Scientist: The target is an RNA 2',3'-cyclic phosphodiesterase from Corallincola: MTNQGKRLFLALGFNRKIQRQISQYQNQFATWGSLVSTTNLHQTLAFLGQLGEEQEQQLRLWCRQISAAGFKQTCDHFGYWRKPQIIYLAPGVPPPQLLSLVTSLHQITDALGIEREQRPYQPHITLCRKVRQPPELADLAVDISFHADHFALFQSRSEATGVRYIELERWPLLGN

The starting binder is a nanobody of 112 residues: EVQLVESGGGLVQAGGSLRLSCVASGIIIDNHLMAWYRQPPGNERDWVATILGDEILYADSVKGRFTVSRDNAKNTLYLQMNSLEPEDTATYYCWDLRNNIWGQGTLVTVSS

In silico complex, binder last:
Amino acid sequence: MTNQGKRLFLALGFNRKIQRQISQYQNQFATWGSLVSTTNLHQTLAFLGQLGEEQEQQLRLWCRQISAAGFKQTCDHFGYWRKPQIIYLAPGVPPPQLLSLVTSLHQITDALGIEREQRPYQPHITLCRKVRQPPELADLAVDISFHADHFALFQSRSEATGVRYIELERWPLLGN
Amino acid sequence: EVQLVESGGGLVQAGGSLRLSCVASGIIIDNHLMAWYRQPPGNERDWVATILGDEILYADSVKGRFTVSRDNAKNTLYLQMNSLEPEDTATYYCWDLRNNIWGQGTLVTVSS
């Protein structure tokens, strides 16, 4: 670490059952790039960058105030983004509750002066990085569903063996 | 240049009251996430209260005794401190979280 501040993001994490299901689909891409490790699988809600201790304290305080519904997400296709060179898994139709949660988080990040992308939020789970040329993705079937019952704050830490994502705090999403 | 200037600190006996002001210049703060922090002598900064819009969060140690308010016409954030205790002795800082700007602080000393 060359910096004392933490590199942070908000995300949906996955339990071992969902991680295993995703890994089974992910493995077909092993020769096309670098697979995201099972414990690093996530769906980003908001990037935060490096925050100071007091900024992180305020972020956590306001995340605890969020009252948002849980939801089911069905991921039904793979995609590829050329610029970041990733293969990803995504829902064709994002749940409305997910979009509402992201809007609430944007209010917090905007208040903290954290700049964000101007384009609409595109939910995805990165499966493989450093993909120069993807295989044909349109013909590959996938159908993974999970229930989101919490969201969490993660630290991105660079280690000798690669990037490790460490969950710092989680907050419940409400049931019916 | 953007500045936050705290004022209203001083010496007060336990049980007394003080009202702190944080006047902003160079920016309009009326919709900003704003906070009060305090630093007791020889200690780290502690969170006191935070305001965003109409919602205010207070640290447990000050709930019921301290009140935050904002006067948008004067571009000023206030901290009303009642029932002061010696442990409230600290330098009090105003923070505009959106711009990440801190004031220089105002000292509050509560004598027993």
């Amino acid at each position: 670490m060359t910096n004392q501040g933490k590199r942070l993001f908000l995300a949906l994490g996955f339990n071992r059952k969902i991680q295993r299901q995703i890994s089974q689909y992910q493995n077909q891409f092993a020769t096309w790039g670098s697979l995201v490790s099972t414990t690093n699988l996530h769906q980003t809600l908001a990037f935060l960058g490096q925050l100071g201790e007091e900024q992180e304290q305020q972020l956590r305080l306001w995340c605890r105030q969020i009252s948002a519904a849980g939801f089911k997400q069905t991921c039904d296709h793979f995609g590829y983004w050329r610029k970041p060179q990733i293969i990803y898994l995504a829902p064709g139709v994002p749940p409305p509750q997910l979009l509402s949660l992201v809007t609430s988080l944007h209010q917090i990040t905007d208040a903290l002066g954290i700049e964000r992308e101007q384009r609409p939020y595109q939910p995805h789970i990165t499966l493989c990085r450093k993909v120069r040329q993807p295989p044909e993705l349109a013909d590959l079937a996938v159908d993974i569903s999970f229930h989101a019952d919490h969201f969490a704050l993660f630290q991105s830490r660079s280690e000798a063996t690669g990037v490790r994502y460490i969950e710092l705090e989680r907050w419940p999403l409400l049931g019916n | 240049e953007v500045q936050l200037v705290e004022s209203g600190g001083g010496l007060v006996q336990a049980g007394g009251s003080l009202r702190l002001s944080c006047v902003a210049s160079g920016i309009i703060i009326d919709n900003h996430l704003m906070a009060w922090y305090r630093q007791p002598p020889g200690n780290e900064r502690d969170w006191v209260a935070t305001i965003l819009g109409d919602e205010i969060l207070y640290a447990d140690s000050v709930k019921g005794r301290f009140t935050v308010s904002r006067d948008n016409a004067k571009n000023t954030l206030y901290l009303q401190m009642n029932s002061l205790e010696p442990e409230d002795t600290a330098t009090y800082y105003c923070w505009d979280l959106r711009n990440n700007i801190w004031g220089q602080g105002t000292l509050v000393t509560v004598s027993s």

Where do they meet?

Colleague: On a largely helical patch. The target offers hydrophobic Leu61, Trp62, Ala111 and Leu112 beside polar Glu54, Gln55, Gln57 and Gln58. The binder covers these with its three CDR loops and with framework residues Tyr37, Trp47 and Trp102. Numbering runs sequentially along each chain, not by an antibody scheme. However plausible they seem, all the structures and binding effects here are predictions, not measurements.

Scientist: What would you expect mutating the binder's threonine 50 to phenylalanine and arginine 98 to threonine to do to binding?

Colleague: Probably weaken it greatly. In CDR2, Thr50 hydrogen-bonds to the target's Gln58 and lies against Trp62, while Arg98 in CDR3 only grazes target residues 110 to 113. The mutant cannot be placed reliably, so its contacts are unknown, but phenylalanine lacks the hydroxyl and may be too bulky.

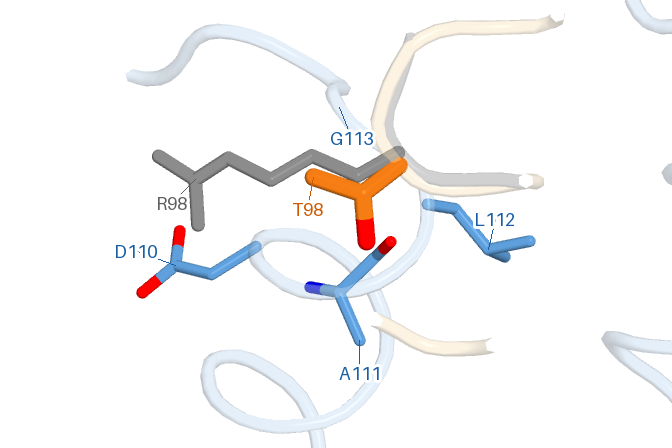
Arginine 98 (gray) to threonine (orange), overlaid on the template's pose, with target residues Asp110 to Gly113 in blue. Throughout, dashed lines are the polar contacts of just the one model drawn; the text goes by what most predictions agree on, which may be fewer bonds.

Scientist: Would leucine 33 to isoleucine with threonine 50 to arginine bind any differently from the template, our best design so far?

Colleague: Yes, far more weakly, by prediction. Leu33 in CDR1 rests against the target's Trp62, Ala111 and Leu112, and no dependable arrangement emerges for the mutant. Isoleucine shifts a branch point, while arginine puts a long, charged chain where compact Thr50 fits. Either could spoil the fit.

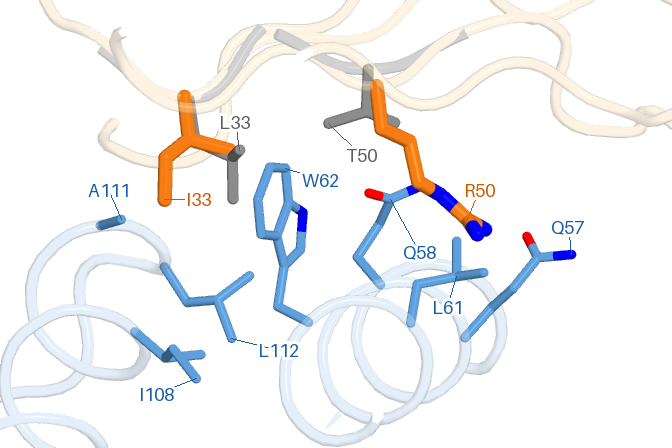
Threonine 50 to arginine and leucine 33 to isoleucine, overlaid on the template's pose near target Gln58, Trp62 and Leu112.

Scientist: Would you expect leucine 57 to isoleucine and leucine 97 to tyrosine to loosen the binder's hold?

Colleague: Yes, it should loosen sharply. Leu57 in CDR2 meets the target's Leu61, Trp62 and Gln65, and Leu97 in CDR3 meets Gln58 and Leu112. The mutant's position is uncertain. A ring may crowd position 97, though reshaping 57 could also matter.

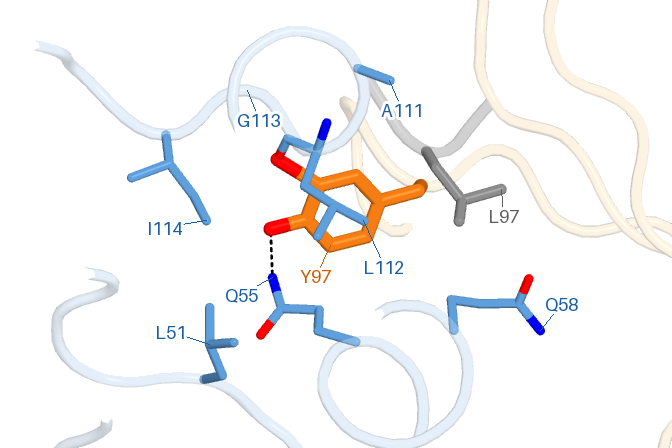
Leucine 97 to tyrosine, with target Gln55, Gln58, Ala111 and Leu112.

Scientist: Does changing leucine 52 to tryptophan and leucine 97 to tryptophan sacrifice binding strength?

Colleague: Yes, a great deal of predicted strength is lost. Leu52 in CDR2 sits against the target's Trp62 and Ala111, and Leu97 against Gln58 and Leu112. With both enlarged, no convincing complex forms. Extra hydrophobic surface helps only where there is room, which may be lacking here.

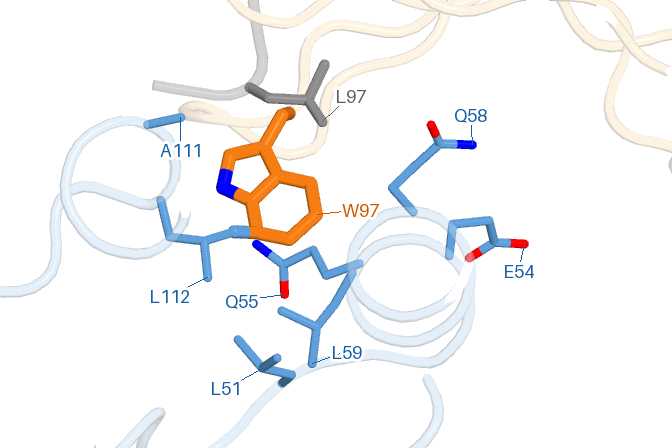
Leucine 97 to tryptophan, with target Glu54, Gln55, Gln58 and Leu112.

Scientist: Might a mutant with leucine 52 to threonine and arginine 98 to glutamine bind more poorly?

Colleague: Yes, much poorer binding is expected. Threonine would offer the target's Trp62 and Ala111 less hydrocarbon, and glutamine removes a positive charge near its Asp110. Without a trustworthy bound structure, both explanations remain guesses.

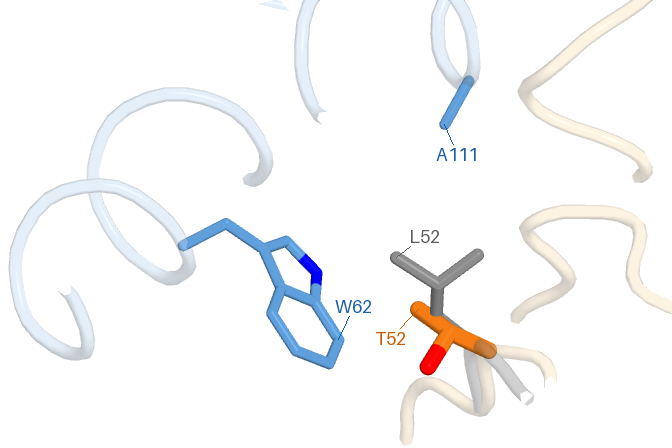
Leucine 52 to threonine, overlaid on the template's pose beside target Trp62 and Ala111.

Scientist: Is leucine 57 to glutamine with tryptophan 95 to lysine neutral as far as binding goes?

Colleague: No, it is predicted to be very detrimental. Gln57 on the binder keeps the target's Trp62 and Gln65 but loses Leu61. In CDR3, Trp95 lies against target Glu54 and Gln55, whereas lysine forms a salt bridge with Glu54 and gives up Gln55. The binder's Leu97 also trades target Leu112 for Glu54, and its Trp47 picks up Gln58. The new contacts apparently cannot repay the lost hydrophobic packing.

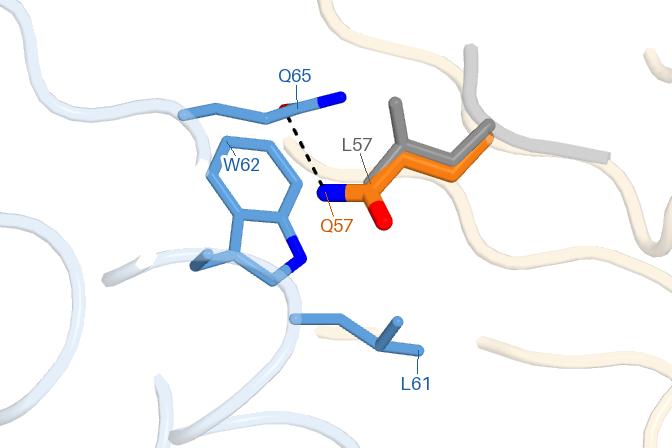
Leucine 57 to glutamine, with target Leu61, Trp62 and Gln65.

Scientist: What would asparagine 31 to aspartate and leucine 97 to threonine do to binding, if anything?

Colleague: Probably strengthen it, and this mutant becomes the template. Thr97 gives up leucine's contact with the target's Gln58, keeps Leu112 and adds a hydrogen bond to the backbone of Ala111. Position 31 in CDR1 makes no lasting contact either way. The smaller residue at 97 is thus a plausible cause, although the two mutations are not separated.

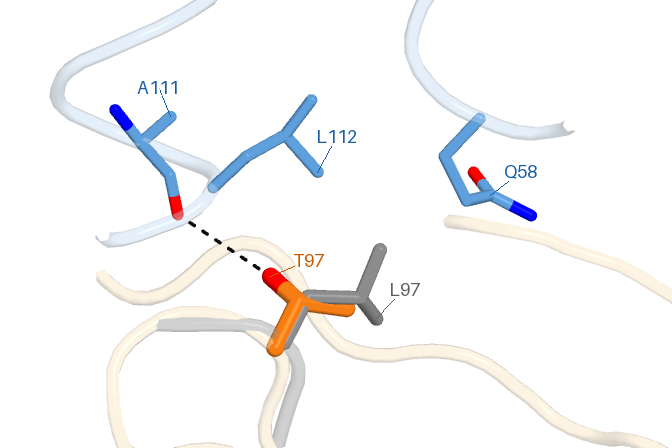
Leucine 97 to threonine, with target Gln58, Ala111 and Leu112.

Scientist: Would threonine 97 to glycine and arginine 98 to lysine leave it binding any differently?

Colleague: No, essentially no differently in the prediction, so the template stays. Gly97 loses the hydrogen bond to the target's Ala111 and only skims the surface, as Lys98 does in arginine's place. Meanwhile, binder Leu33 gains target Gln58, and binder Glu44 no longer sits near the like-charged target Glu53. Gains and losses may cancel.

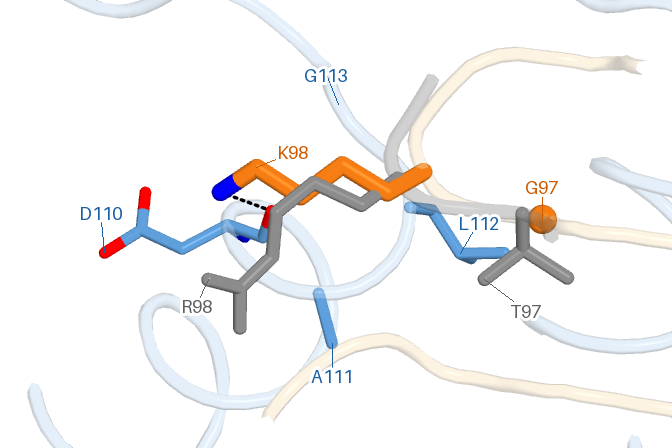
Threonine 97 to glycine and arginine 98 to lysine, with target Asp110 to Gly113.

Scientist: Would you expect threonine 50 to valine and leucine 52 to proline to loosen the hold?

Colleague: Yes, the modelled hold loosens severely, leaving no clear docking position. Valine cannot reproduce Thr50's hydrogen bond to the target's Gln58. Proline replaces the leucine lying against Trp62 and Ala111, and its constrained backbone may distort CDR2.

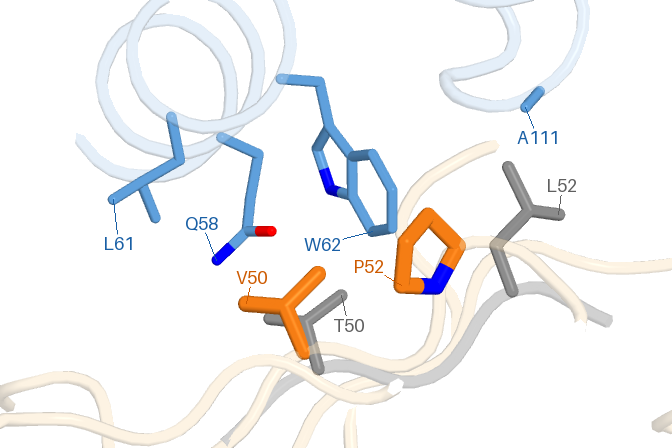
Threonine 50 to valine and leucine 52 to proline, overlaid on the template's pose near target Gln58, Trp62 and Ala111.

Scientist: Does glutamate 55 to aspartate with leucine 57 to lysine sacrifice strength?

Colleague: Yes, computed strength falls steeply. The binder's Glu55, in CDR2, leans on target Trp62, while the shorter aspartate hydrogen-bonds to Gln58 instead. Lys57 retains Trp62 but loses Leu61 and Gln65, and binder Leu33 loses target Leu112. Again, a new polar bond seems poor compensation for less hydrophobic coverage.

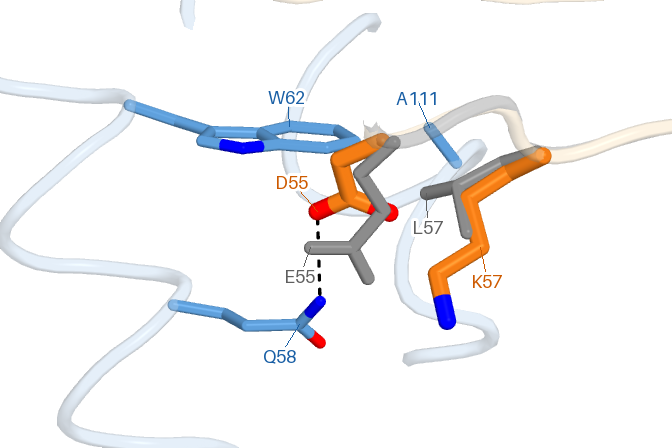
Leucine 57 to lysine and glutamate 55 to aspartate, with the template overlaid on the mutant's pose near target Gln58, Trp62 and Ala111.

Scientist: Might leucine 33 to arginine with leucine 57 to methionine bind more poorly?

Colleague: Yes, far poorer binding is expected. Both leucines touch the target's Trp62, and their replacements cannot be located with confidence. Burying arginine's charge beside target Ala111 and Leu112 would probably be costly, and flexible methionine may fit less snugly.

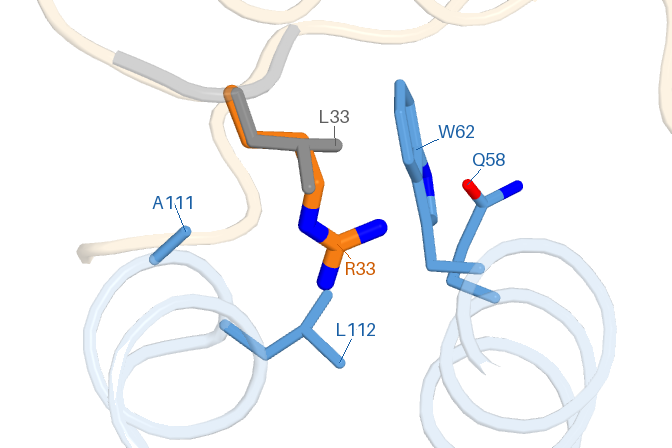
Leucine 33 to arginine, overlaid on the template's pose near target Gln58, Trp62, Ala111 and Leu112.

Scientist: Is alanine 35 to asparagine with threonine 50 to valine a neutral change?

Colleague: No, it is predicted to be detrimental, though less drastically. Ala35 in CDR1 hardly reaches the target's Gln58, and asparagine hydrogen-bonds to it. Val50, however, loses Gln58 and keeps only Trp62. The binder also loses Leu33's contact with Leu112 and Thr97's bond to Ala111. Moving the Gln58 bond to another residue may disturb the neighbouring fit.

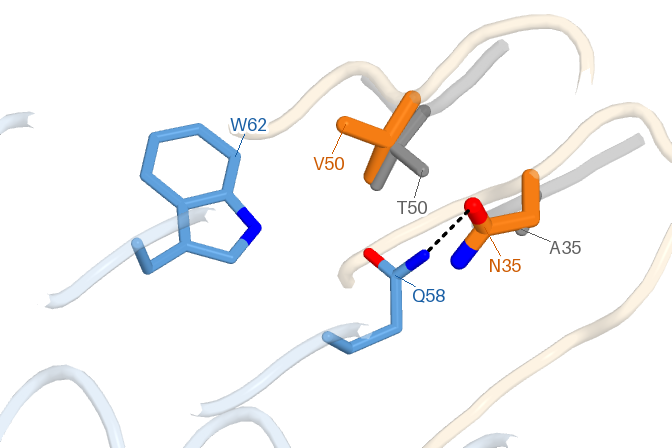
Threonine 50 to valine and alanine 35 to asparagine, with target Gln58 and Trp62.

Scientist: What would you expect from leucine 52 to methionine and tryptophan 95 to lysine?

Colleague: Probably much weaker binding. Methionine remains hydrophobic enough to face the target's Trp62 and Ala111, but lysine removes the broad ring covering Glu54 and Gln55. The mutant has no settled placement. Both mutants carrying Lys95 fare badly, which casts suspicion on it, though each has a second mutation.

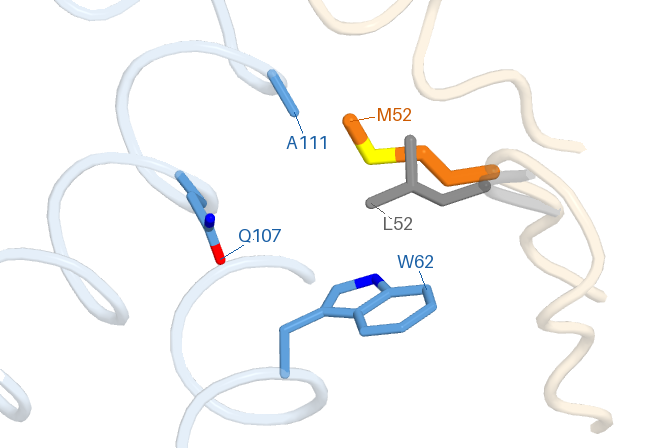
Leucine 52 to methionine, overlaid on the template's pose near target Trp62, Gln107 and Ala111.

Scientist: Would threonine 50 to phenylalanine with arginine 98 to leucine bind any differently from the template?

Colleague: Yes, it should bind far more weakly, and its contacts cannot be assigned. Phenylalanine again replaces a small hydrogen-bonding partner of the target's Gln58. But Arg98 is also lost each time, so the ring cannot take all the blame, however light that arginine's contacts look.

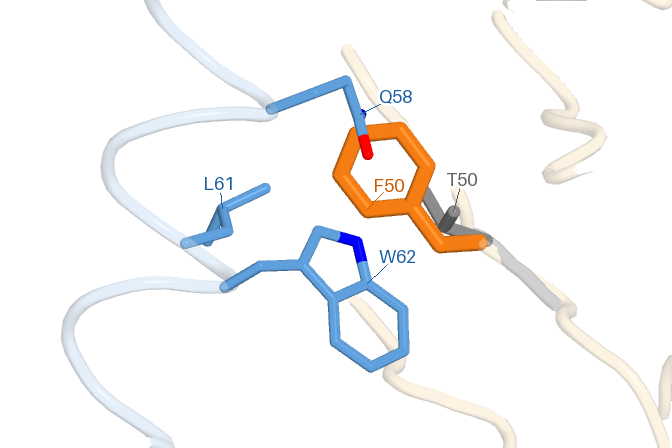
Threonine 50 to phenylalanine, overlaid on the template's pose near target Gln58, Leu61 and Trp62.

Scientist: Would you expect leucine 33 to alanine and threonine 97 to asparagine to loosen the hold?

Colleague: Yes, the predicted hold is much looser. In the template, both positions touch the target's Ala111 and Leu112, but the mutant yields no reliable complex. Alanine offers less surface, and asparagine may not fit where threonine bonds to the target backbone. The contacts cannot settle which matters.

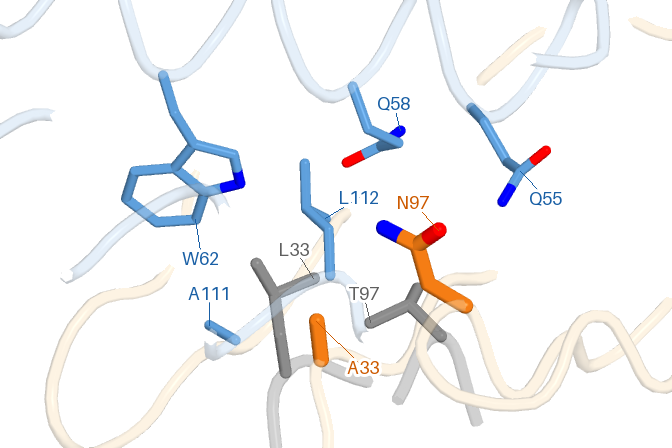
Threonine 97 to asparagine and leucine 33 to alanine, with target Gln58, Trp62, Ala111 and Leu112.

Scientist: Does leucine 52 to tyrosine with threonine 97 to serine sacrifice strength?

Colleague: No, predicted strength is about preserved, and the template stays. Serine keeps a hydroxyl, along with the bond to the target's Ala111 backbone and the contact with Leu112. Tyr52 retains Trp62 and Ala111 and adds a hydrogen bond to the backbone of target Gln107, with no evident net benefit.

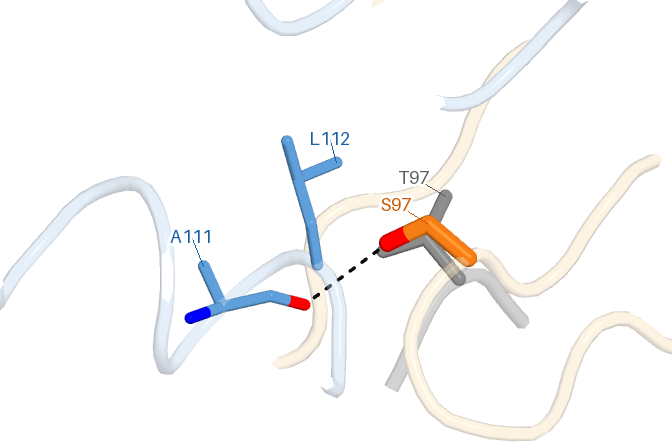
Threonine 97 to serine, with target Ala111 and Leu112.

Scientist: Might leucine 33 to alanine with threonine 97 to glycine bind more poorly?

Colleague: No, it should bind better, and it becomes the template. Ala33 gives up the target's Trp62 but keeps Ala111 and Leu112, and its backbone now hydrogen-bonds to that of Ala111. Gly97 loses threonine's bond and makes only glancing contact. Elsewhere, binder Leu52 reaches Ile108, Trp95 reaches Leu112, and Arg98 bonds to the backbone of Asp110. Binder Glu44 also ends up away from target Glu53.

Two small residues may let the binder settle closer. The pairing seems to matter, since Ala33 fares badly alongside Asn97, and Gly97 brings no gain alongside Leu33 and Lys98.

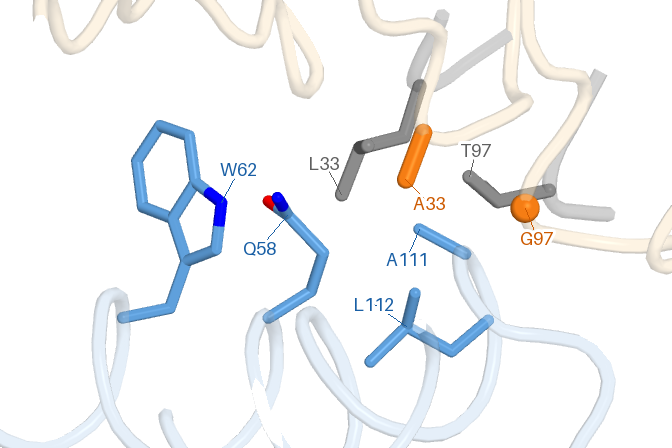
Leucine 33 to alanine and threonine 97 to glycine, with target Gln58, Trp62, Ala111 and Leu112.

Scientist: Is tryptophan 95 to tyrosine with arginine 98 to histidine neutral for binding?

Colleague: No, it is expected to be highly detrimental. Trp95 now spans the target's Glu54, Gln55, Gln58 and Leu112, while Arg98 bonds to Asp110 and lies against Gly113. The mutant's binding geometry is unresolved, but a smaller ring and a shorter side chain may fail to reach those partners.

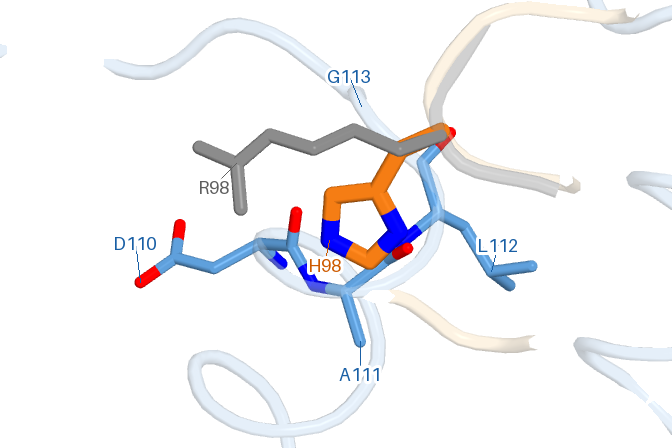
Arginine 98 to histidine, overlaid on the template's pose near target Asp110 to Gly113.

Scientist: Which design comes out best overall?

Colleague: The one carrying asparagine 31 to aspartate, leucine 33 to alanine and leucine 97 to glycine, by way of threonine. It is predicted to bind far better than the start, with a confidently modelled interface. Its sequence is: EVQLVESGGGLVQAGGSLRLSCVASGIIIDDHAMAWYRQPPGNERDWVATILGDEILYADSVKGRFTVSRDNAKNTLYLQMNSLEPEDTATYYCWDGRNNIWGQGTLVTVSS

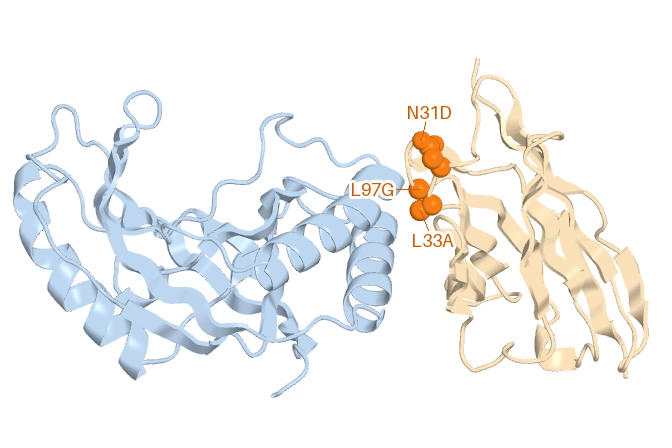
The final complex, with the target pale blue, the binder pale orange and the side chains that differ from the start as orange spheres.

Scientist: So what does this target want from a binder?

Colleague: The predictions favor hydrophobic cover for the target's Leu61, Trp62 and Ile108, supplied by the binder's Trp47, Leu52 and Leu57, with Glu55 also resting against Trp62. Tyrosine appears tolerable at 52. The target's Gln58 takes hydrogen bonds from compact Thr50 and from Tyr37, which also bonds to Gln57. The broad rings of binder Trp95 and Trp102 lie against Glu54, with Trp95 extending to Leu112.

Around the target's Ala111 and Leu112, they favor small binder residues together, alanine at 33 and glycine at 97, with Ala33 and Arg98 hydrogen-bonding to the target backbone. Asp31 is carried along without a clear role.

They disfavor mutants with bulk at 50 or 97, positive charge at 33, 57 or 95, or proline at 52, and those that trade hydrophobic coverage for a lone polar bond. Since every mutant changes two residues, these preferences are inferred from pairs, and neighbouring side chains are best chosen together.